Target, a bacterial RusA family crossover junction endodeoxyribonuclease: MIEFTIPGEPTGKARPVVTKTGAFTPKKTVLYENLVKTVYSGEILDGFLEANIKAYYAIPKSKPKNKKELMKQGVIRPDKKPDCDNVAKIILDALNGIAYADDKQVVRLTVEKWYSDKPRVEVVLSSVLGRCVFNDH

Starting binder, a nanobody (VHH): EVQLVESGGGLVQAGGSLRLSCAASGSIDNVNLVGWYRQAPGKQRVVVASIFLGVKINYSNSVKGRFTISRDNAKNTVYLQMNSLKPEDTAVYYCWLEFVDGTRYWGQGTQVTVSS

Co-folded model of the target and the binder:
Amino acid sequence: MIEFTIPGEPTGKARPVVTKTGAFTPKKTVLYENLVKTVYSGEILDGFLEANIKAYYAIPKSKPKNKKELMKQGVIRPDKKPDCDNVAKIILDALNGIAYADDKQVVRLTVEKWYSDKPRVEVVLSSVLGRCVFNDH
Amino acid sequence: EVQLVESGGGLVQAGGSLRLSCAASGSIDNVNLVGWYRQAPGKQRVVVASIFLGVKINYSNSVKGRFTISRDNAKNTVYLQMNSLKPEDTAVYYCWLEFVDGTRYWGQGTQVTVSS
């Protein structure tokens, strides 16, 4: 089980721009992916994996104090971009070649969106329990 | 566009050594991440070794102390020195590069076969 935290507001994956000469990734996505690679300090993980991602969005400063408190408490949840799938995609794609060979190894994924006064993304990677129950398959 | 060509694979007895090379068709000065992967028949592809930002070097536990990843920017080449080879090291080995702008390239692979 490997836990790590990516500082800063959650960032979503933009699609790579594919050209005849190759594929490239927009600058904002590249910067965030490099941050993910930098903060990952765990071992290389083989086999089937589970990923649990908690994305903590910044509480908007323009909101009334009572709504800000409900956001801190988790009563009001983020209904803004990036969406859960895009948050997962940028993080899991960044970890290719770092934490594992291919994010296809992730067979269970949980993503949650929360507000916090400390914007960040918390990630837990773990081996799937009972990893080869039938996959001796 | 950059093309990668792996070489140096072959048949070797257990306990032997091989040096894999991955030649790039262009400059690798702006390469952010270099890695070697392997895939045995019927198995998932696994990371063998990687270098991030030229300083963060990782090895899979199965190869630590036996394999060494390196790069030579003047030759536009990435290497994997494989010592004390075991039959379980038998696989197709692939190199992979990611440039600082996020552009990614991968090779066609080279076969390594270790006989007992």

Residues are numbered sequentially along each chain, not by an antibody scheme. Every structure and every change in binding described here is a computed prediction, unconfirmed by measurement.

The site on the target includes helix residues V30, E33, N34, K37, T38 and D93, a loop running from Y40 to D46, and loop residues N96, G97, I98 and A101. At the start, the binder's CDR1 hydrogen-bonds to target N34 and rests on target I98. CDR2 meets target K37, T38, Y40 and I98, CDR3 meets target K37 and G97, and framework residues lie against target I44, D46, G97 and A101.

## Round 1: V100→I

Could V100→I, in the binder's CDR3, boost affinity for the target?

Prediction: No, binding likely stays level. Valine only grazes target V30 and N34, and isoleucine, one carbon larger, does the same. The starting binder remains the best design so far.

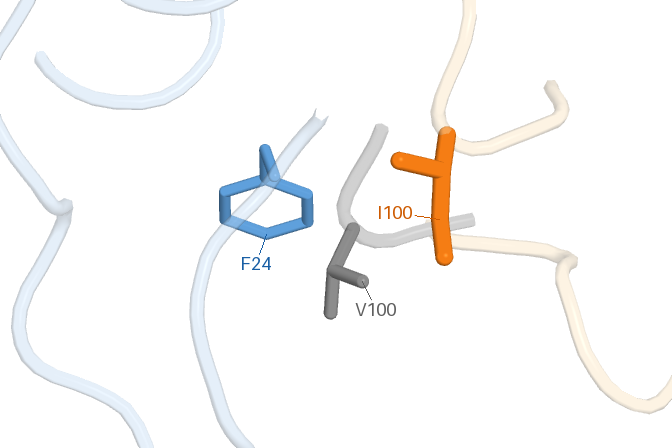
V100→I is shown near target F24, with the old side chain gray, the new one orange and target residues blue. The close-ups each come from a single predicted structure, whose polar contacts are dashed; the description keeps to bonds found in a majority of the models.

## Round 2: N30→G

Predict the consequence of N30→G, in CDR1, for target engagement.

Prediction: Probably no change in engagement. Neither asparagine nor glycine keeps steady contact with the target, so removing the side chain appears to cost nothing. The swap is not kept.

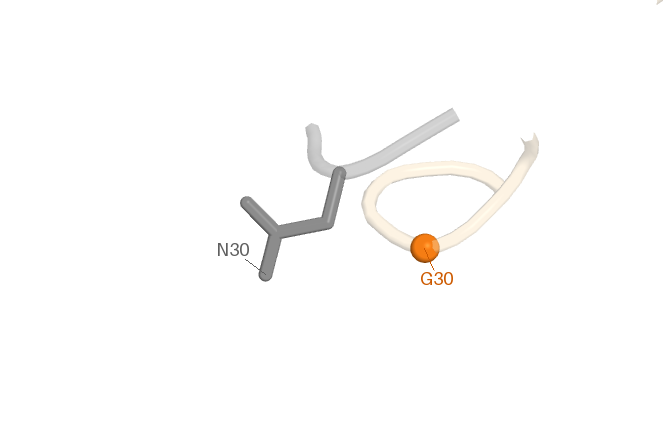
N30→G is shown, with no target residue close enough to draw.

## Round 3: CDR1 and CDR3

Does combining N32→R and L33→F in CDR1 with E98→M and D101→T in CDR3 enhance predicted binding?

Prediction: No, it is expected to reduce binding sharply. Beforehand, binder N32 hydrogen-bonds to target N34, binder L33 rests on target I98, binder E98 forms a salt bridge with target K37, and binder D101 brushes target T25 and V30. The variant cannot be placed reliably, so its contacts are unknown. No single swap can be blamed, and all are dropped.

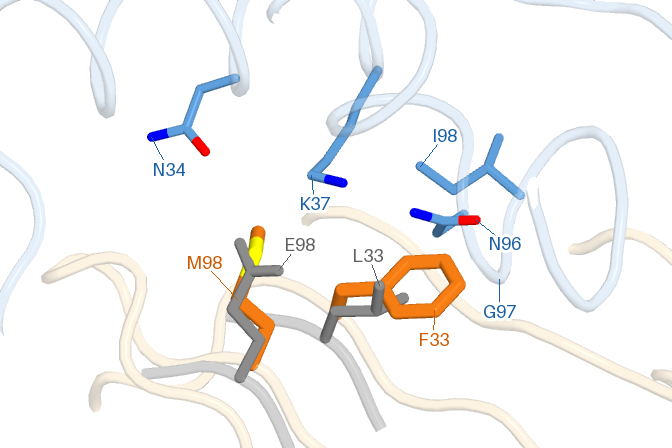
L33→F and E98→M are shown with target N34, K37, N96, G97 and I98.

## Round 4: R104→H

With R104→H in CDR3, is the binder expected to hold the target more tightly than the best design so far?

Prediction: No, modelled binding is essentially unchanged. The arginine sits near target K37, positive charge beside positive charge. Histidine makes no steady target contact, while binder Y37 gains a hydrogen bond to the backbone of target A101. Relieving the apparent repulsion brings no net benefit, and R104 stays.

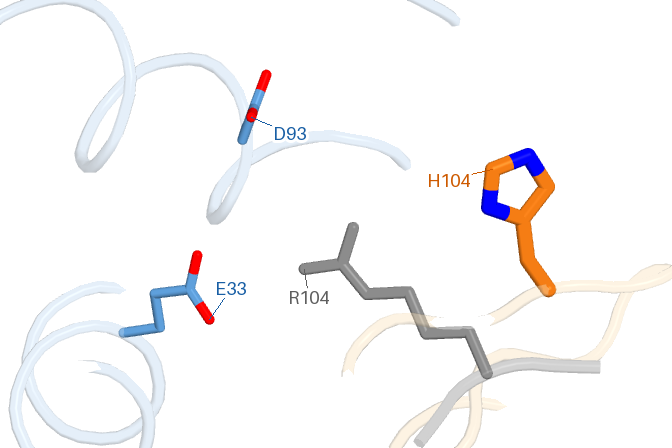
R104→H is shown with target E33 and D93.

## Round 5: All three CDRs

Could L33→N in CDR1, F52→N and K56→S in CDR2, and T103→V in CDR3 together boost affinity?

Prediction: No, they likely reduce binding greatly. Binder L33 and F52 supply nonpolar contact with target I98, and F52 also covers target K37 and T38. Binder K56 hydrogen-bonds to the target backbone, while binder T103 has no steady partner. Small polar replacements plausibly give up both packing and reach, but no trustworthy pose emerges and the effects cannot be separated. None is kept.

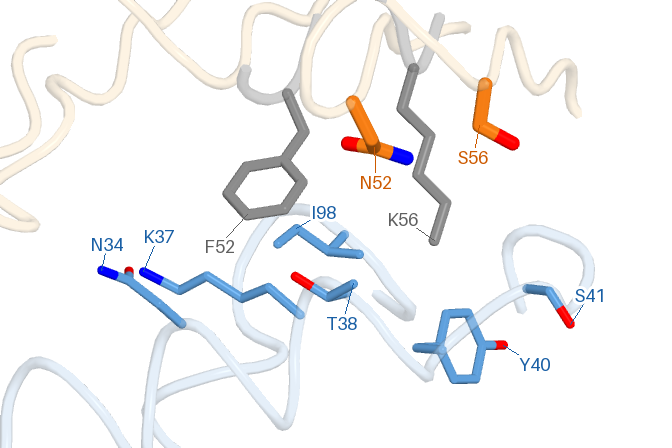
F52→N and K56→S are shown with target N34, K37, T38, Y40, S41 and I98.

## Round 6: K56→M

Predict the consequence of K56→M alone, in CDR2, for target engagement.

Prediction: Probably weaker engagement. The lysine hydrogen-bonds to the backbone of target K37, T38 and Y40, where a helix gives way to a loop. Carbonyls at the end of a helix are good partners for an amino group. Methionine has similar length but cannot donate these bonds, which may explain the loss, although the variant's pose is uncertain. K56 stays.

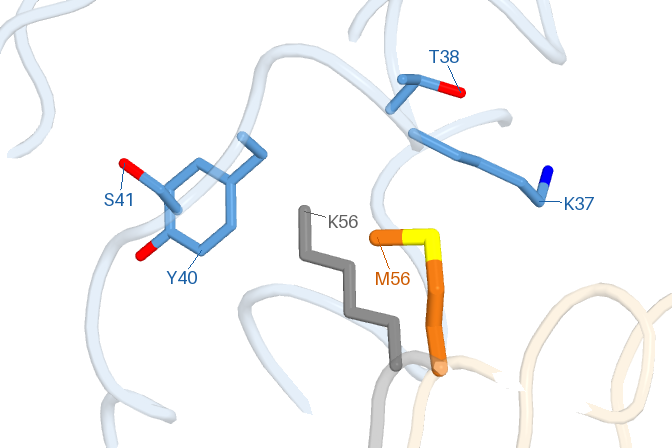
K56→M is shown with target K37, T38, Y40 and S41.

## Round 7: I57→K

Does the I57→K variant, in CDR2, enhance predicted binding?

Prediction: Yes, it is expected to enhance binding. Neither side chain touches the target steadily. Nearby, however, binder Y59 gains a backbone-to-backbone hydrogen bond with target I44, and binder N61 settles against target E43. The benefit may be indirect, as the contacts do not show how lysine produces it. This becomes the best design so far.

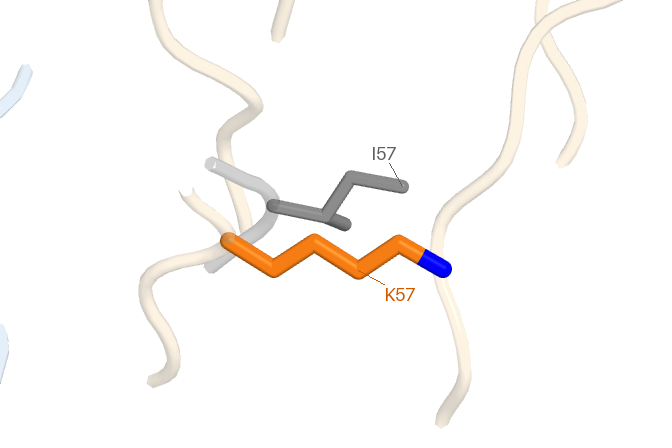
I57→K is shown, with no target residue near enough to draw.

## Round 8: CDR2 and CDR3

With F52→S, K56→H and Y59→N in CDR2, plus R104→D in CDR3, is the binder expected to hold the target more tightly?

Prediction: No; modelled binding is far weaker. In the best design so far, binder F52 lies against target N34, K37, T38 and I98. Binder K56 bonds to the target backbone at the helix end, binder Y59 at target I44, and binder R104 at target N96. Losing the ring and the long lysine could matter, but the swaps come together and leave no dependable pose. All are discarded.

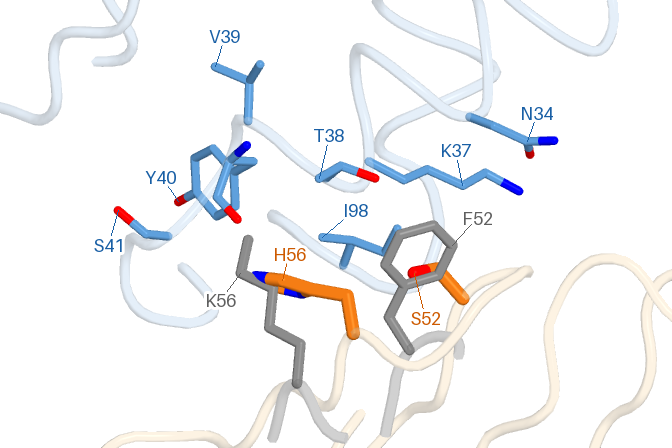
F52→S and K56→H are shown with target N34, K37, T38, V39, Y40, S41 and I98.

## Round 9: E98→D

Could E98→D, in CDR3, boost affinity?

Prediction: No, binding likely stays level. Glutamate forms a salt bridge with target K37, whereas the shorter aspartate keeps the charge but has no steady contact. The bridge therefore seems dispensable, as can happen when water competes for both charges. E98 stays.

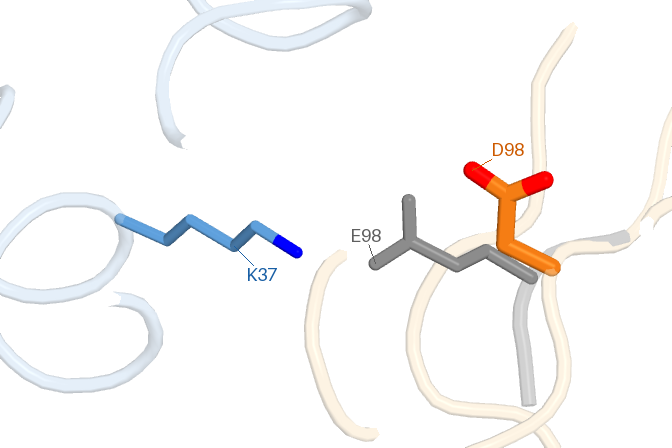
E98→D is shown with target K37.

## Round 10: L33→R

Predict the consequence of L33→R, in CDR1, for target engagement.

Prediction: Probably much weaker engagement. Leucine nestles against target G97 and I98, a patch with no charged side chain to pair with arginine. The variant has no reliable pose, and L33 stays. Together with the mixed variants carrying phenylalanine or asparagine here, this suggests that both leucine's size and its nonpolar character suit the spot, though only arginine is tried alone.

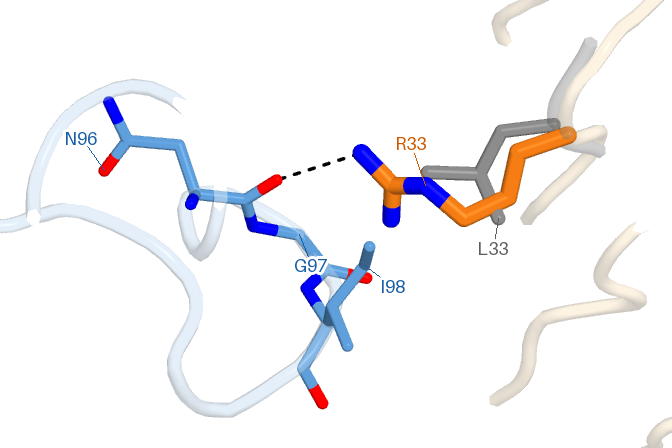
L33→R is shown with target N96, G97 and I98.

## Round 11: Y59→I

Does the Y59→I variant, in CDR2, enhance predicted binding?

Prediction: No, computed binding is about the same. The backbone hydrogen bond to target I44 gives way to a glancing contact. Binder F52 also loses touch with target I98, while binder R104 gains a hydrogen bond to the backbone of target D93. These shifts may offset one another, and the swap is not kept.

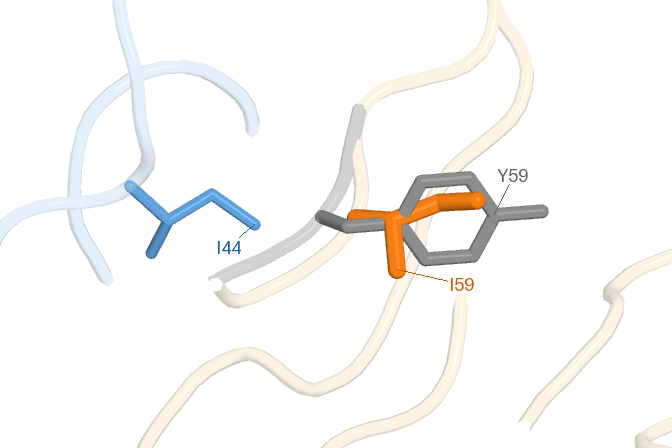
Y59→I is shown with target I44.

## Round 12: G102→L

With G102→L in CDR3, is the binder expected to hold the target more tightly than the best design so far?

Prediction: Yes, it is modelled to bind more tightly. Glycine makes no steady contact, but leucine reaches V30 and E33 on the target helix. Covering this unused surface is a plausible source of the gain.

Other contacts shift too. Binder L33 moves from target G97 to K37, binder N58 bonds to the backbone of target G42, and binder R104 leans on target N96. Binder S50 loses its bond to target G97, and binder F52 leaves target N34. The swap is carried forward alongside I57→K.

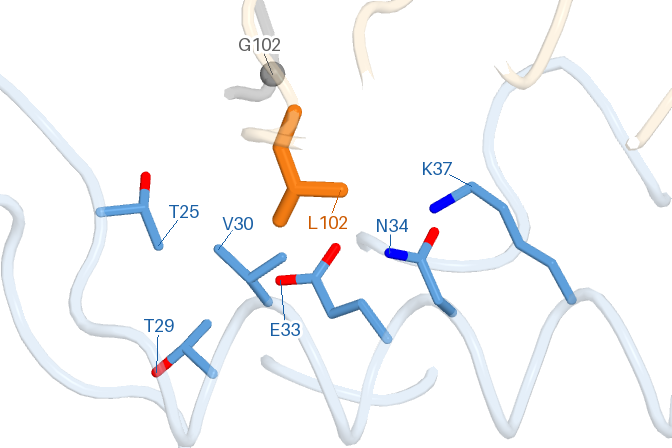
G102→L is shown with target T25, T29, V30, E33, N34 and K37.

## Round 13: V100→I

Could V100→I boost affinity now that binder L102 sits nearby in CDR3?

Prediction: No, binding likely stays level. As in round 1, either side chain merely skims target V30 and N34, so the extra carbon finds little to cover. The best design so far keeps valine.

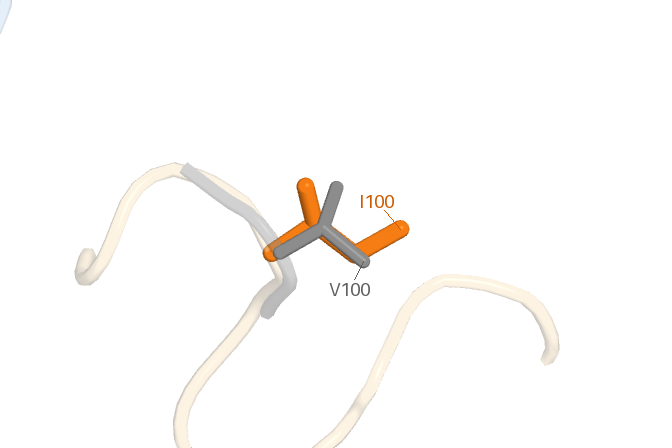
V100→I is shown, with no target residue within drawing range.

## Round 14: N58→F

Predict the consequence of N58→F, in CDR2, for target engagement.

Prediction: Probably stronger engagement. Asparagine hydrogen-bonds to the backbone of target G42 and touches target I44. Phenylalanine gives up that bond but fits against target Y40, I44 and I98, and binder S50 regains its bond to the backbone of target G97. Burying a ring in this hydrophobic cluster appears to be worth more than the lost polar contact. The swap joins the best design so far.

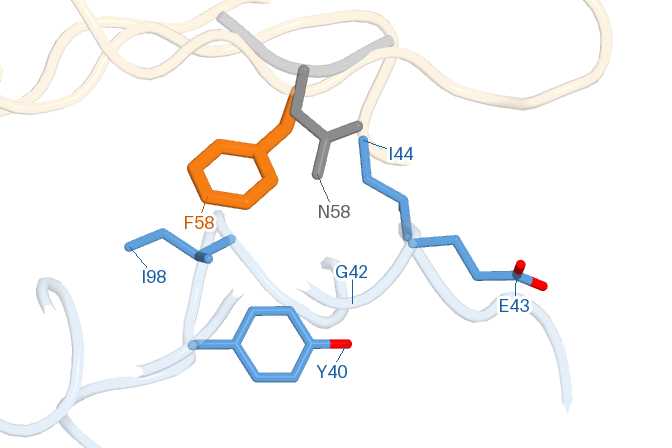
N58→F is shown with target Y40, G42, E43, I44 and I98.

## Round 15: Y59→S

Does the Y59→S variant, in CDR2, enhance predicted binding?

Prediction: No, computed binding is essentially unaltered. Tyrosine now only brushes target I44, as does serine, and binder R104 ends up near the like charge of target K37. Since isoleucine is also tolerated here, the tyrosine ring seems to contribute little. The swap is not kept.

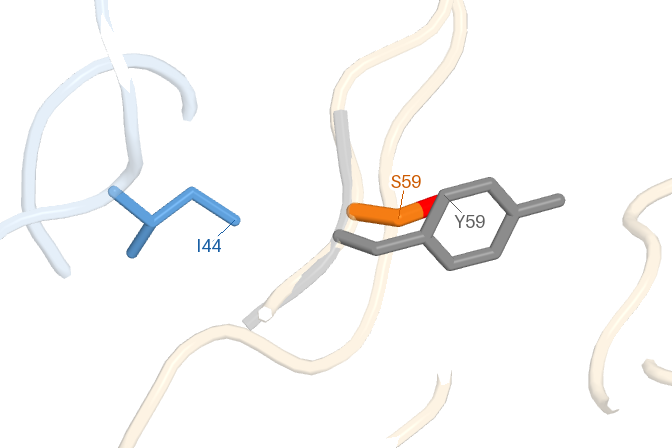
Y59→S is shown with target I44.

## Round 16: F52→W

With F52→W in CDR2, is the binder expected to hold the target more tightly than the best design so far?

Prediction: No, modelled binding is essentially unchanged. Phenylalanine lies across target N34, K37 and T38. Tryptophan still covers N34 and K37 and hydrogen-bonds to T38, without net gain. Either ring seems to serve this helix face, and F52 stays.

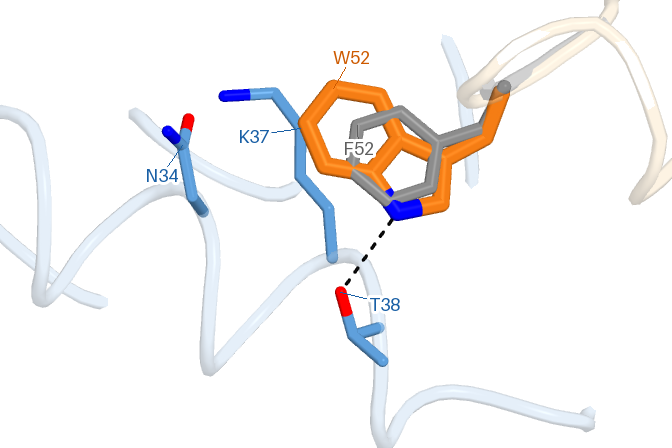
F52→W is shown with target N34, K37 and T38.

## Round 17: All three CDRs

Could I28→T in CDR1, L53→N in CDR2, and V100→I and L102→H in CDR3 together boost affinity?

Prediction: Yes, they likely boost binding. Binder positions 28 and 53 have no steady target contact before or after. Binder I100 now sits firmly against target V30. Where leucine covered target V30 and E33, histidine hydrogen-bonds to E33 and lies against both E33 and D93, a sensible place for a polar ring that can donate hydrogen bonds.

Elsewhere, binder N32 bonds to target N34, and binder L33 shifts from target K37 back to G97. Binder E98 loses its salt bridge, and binder R104 its bond to the backbone of target N96. Histidine is a tempting explanation, since V100→I alone makes no predicted difference, but no variant isolates it. All four swaps are kept.

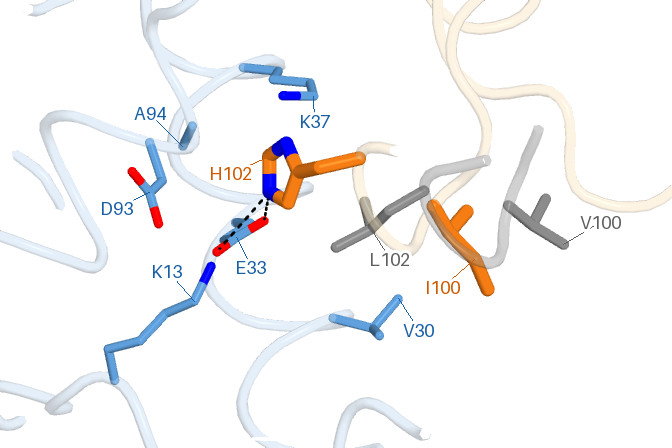
L102→H and V100→I are shown with target K13, V30, E33, K37, D93 and A94, with the old binder laid onto the new pose.

## What this target wants

The best design overall comes from round 17 and differs from the start by I28→T, L53→N, I57→K, N58→F, V100→I and G102→H. It is predicted to bind far better than the starting nanobody, and its interface is modelled with confidence.

Final binder: EVQLVESGGGLVQAGGSLRLSCAASGSTDNVNLVGWYRQAPGKQRVVVASIFNGVKKFYSNSVKGRFTISRDNAKNTVYLQMNSLKPEDTAVYYCWLEFIDHTRYWGQGTQVTVSS

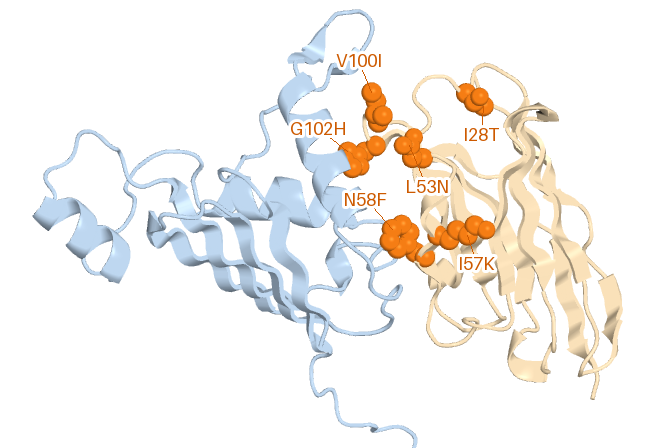
The whole final complex is shown with the target pale blue, the binder pale orange and the side chains that differ from the start as orange spheres.

The predictions favor nonpolar cover for the target's loops: leucine at binder 33 against target G97 and I98, and phenylalanine at binder 58 against target Y40, I44 and I98. Binder V47 and W96 extend this packing, though neither is varied.

Along the target helix, they favor an aromatic ring at binder 52 and lysine at binder 56 to meet the backbone at the helix end. Binder 102 does better with a side chain that reaches target E33, either leucine or, in combination with other swaps, histidine. Lysine at binder 57 also helps, apparently indirectly. Hydrogen bonds from binder N32, S50 and Y59 to target N34, G97 and I44, respectively, complete the interface.

The predictions argue against arginine at binder 33, removing the amino group at binder 56, and replacing several contact residues at once with very different chemistry. They show little to gain from the single swaps tried at binder 30, 59, 98, 100 and 104.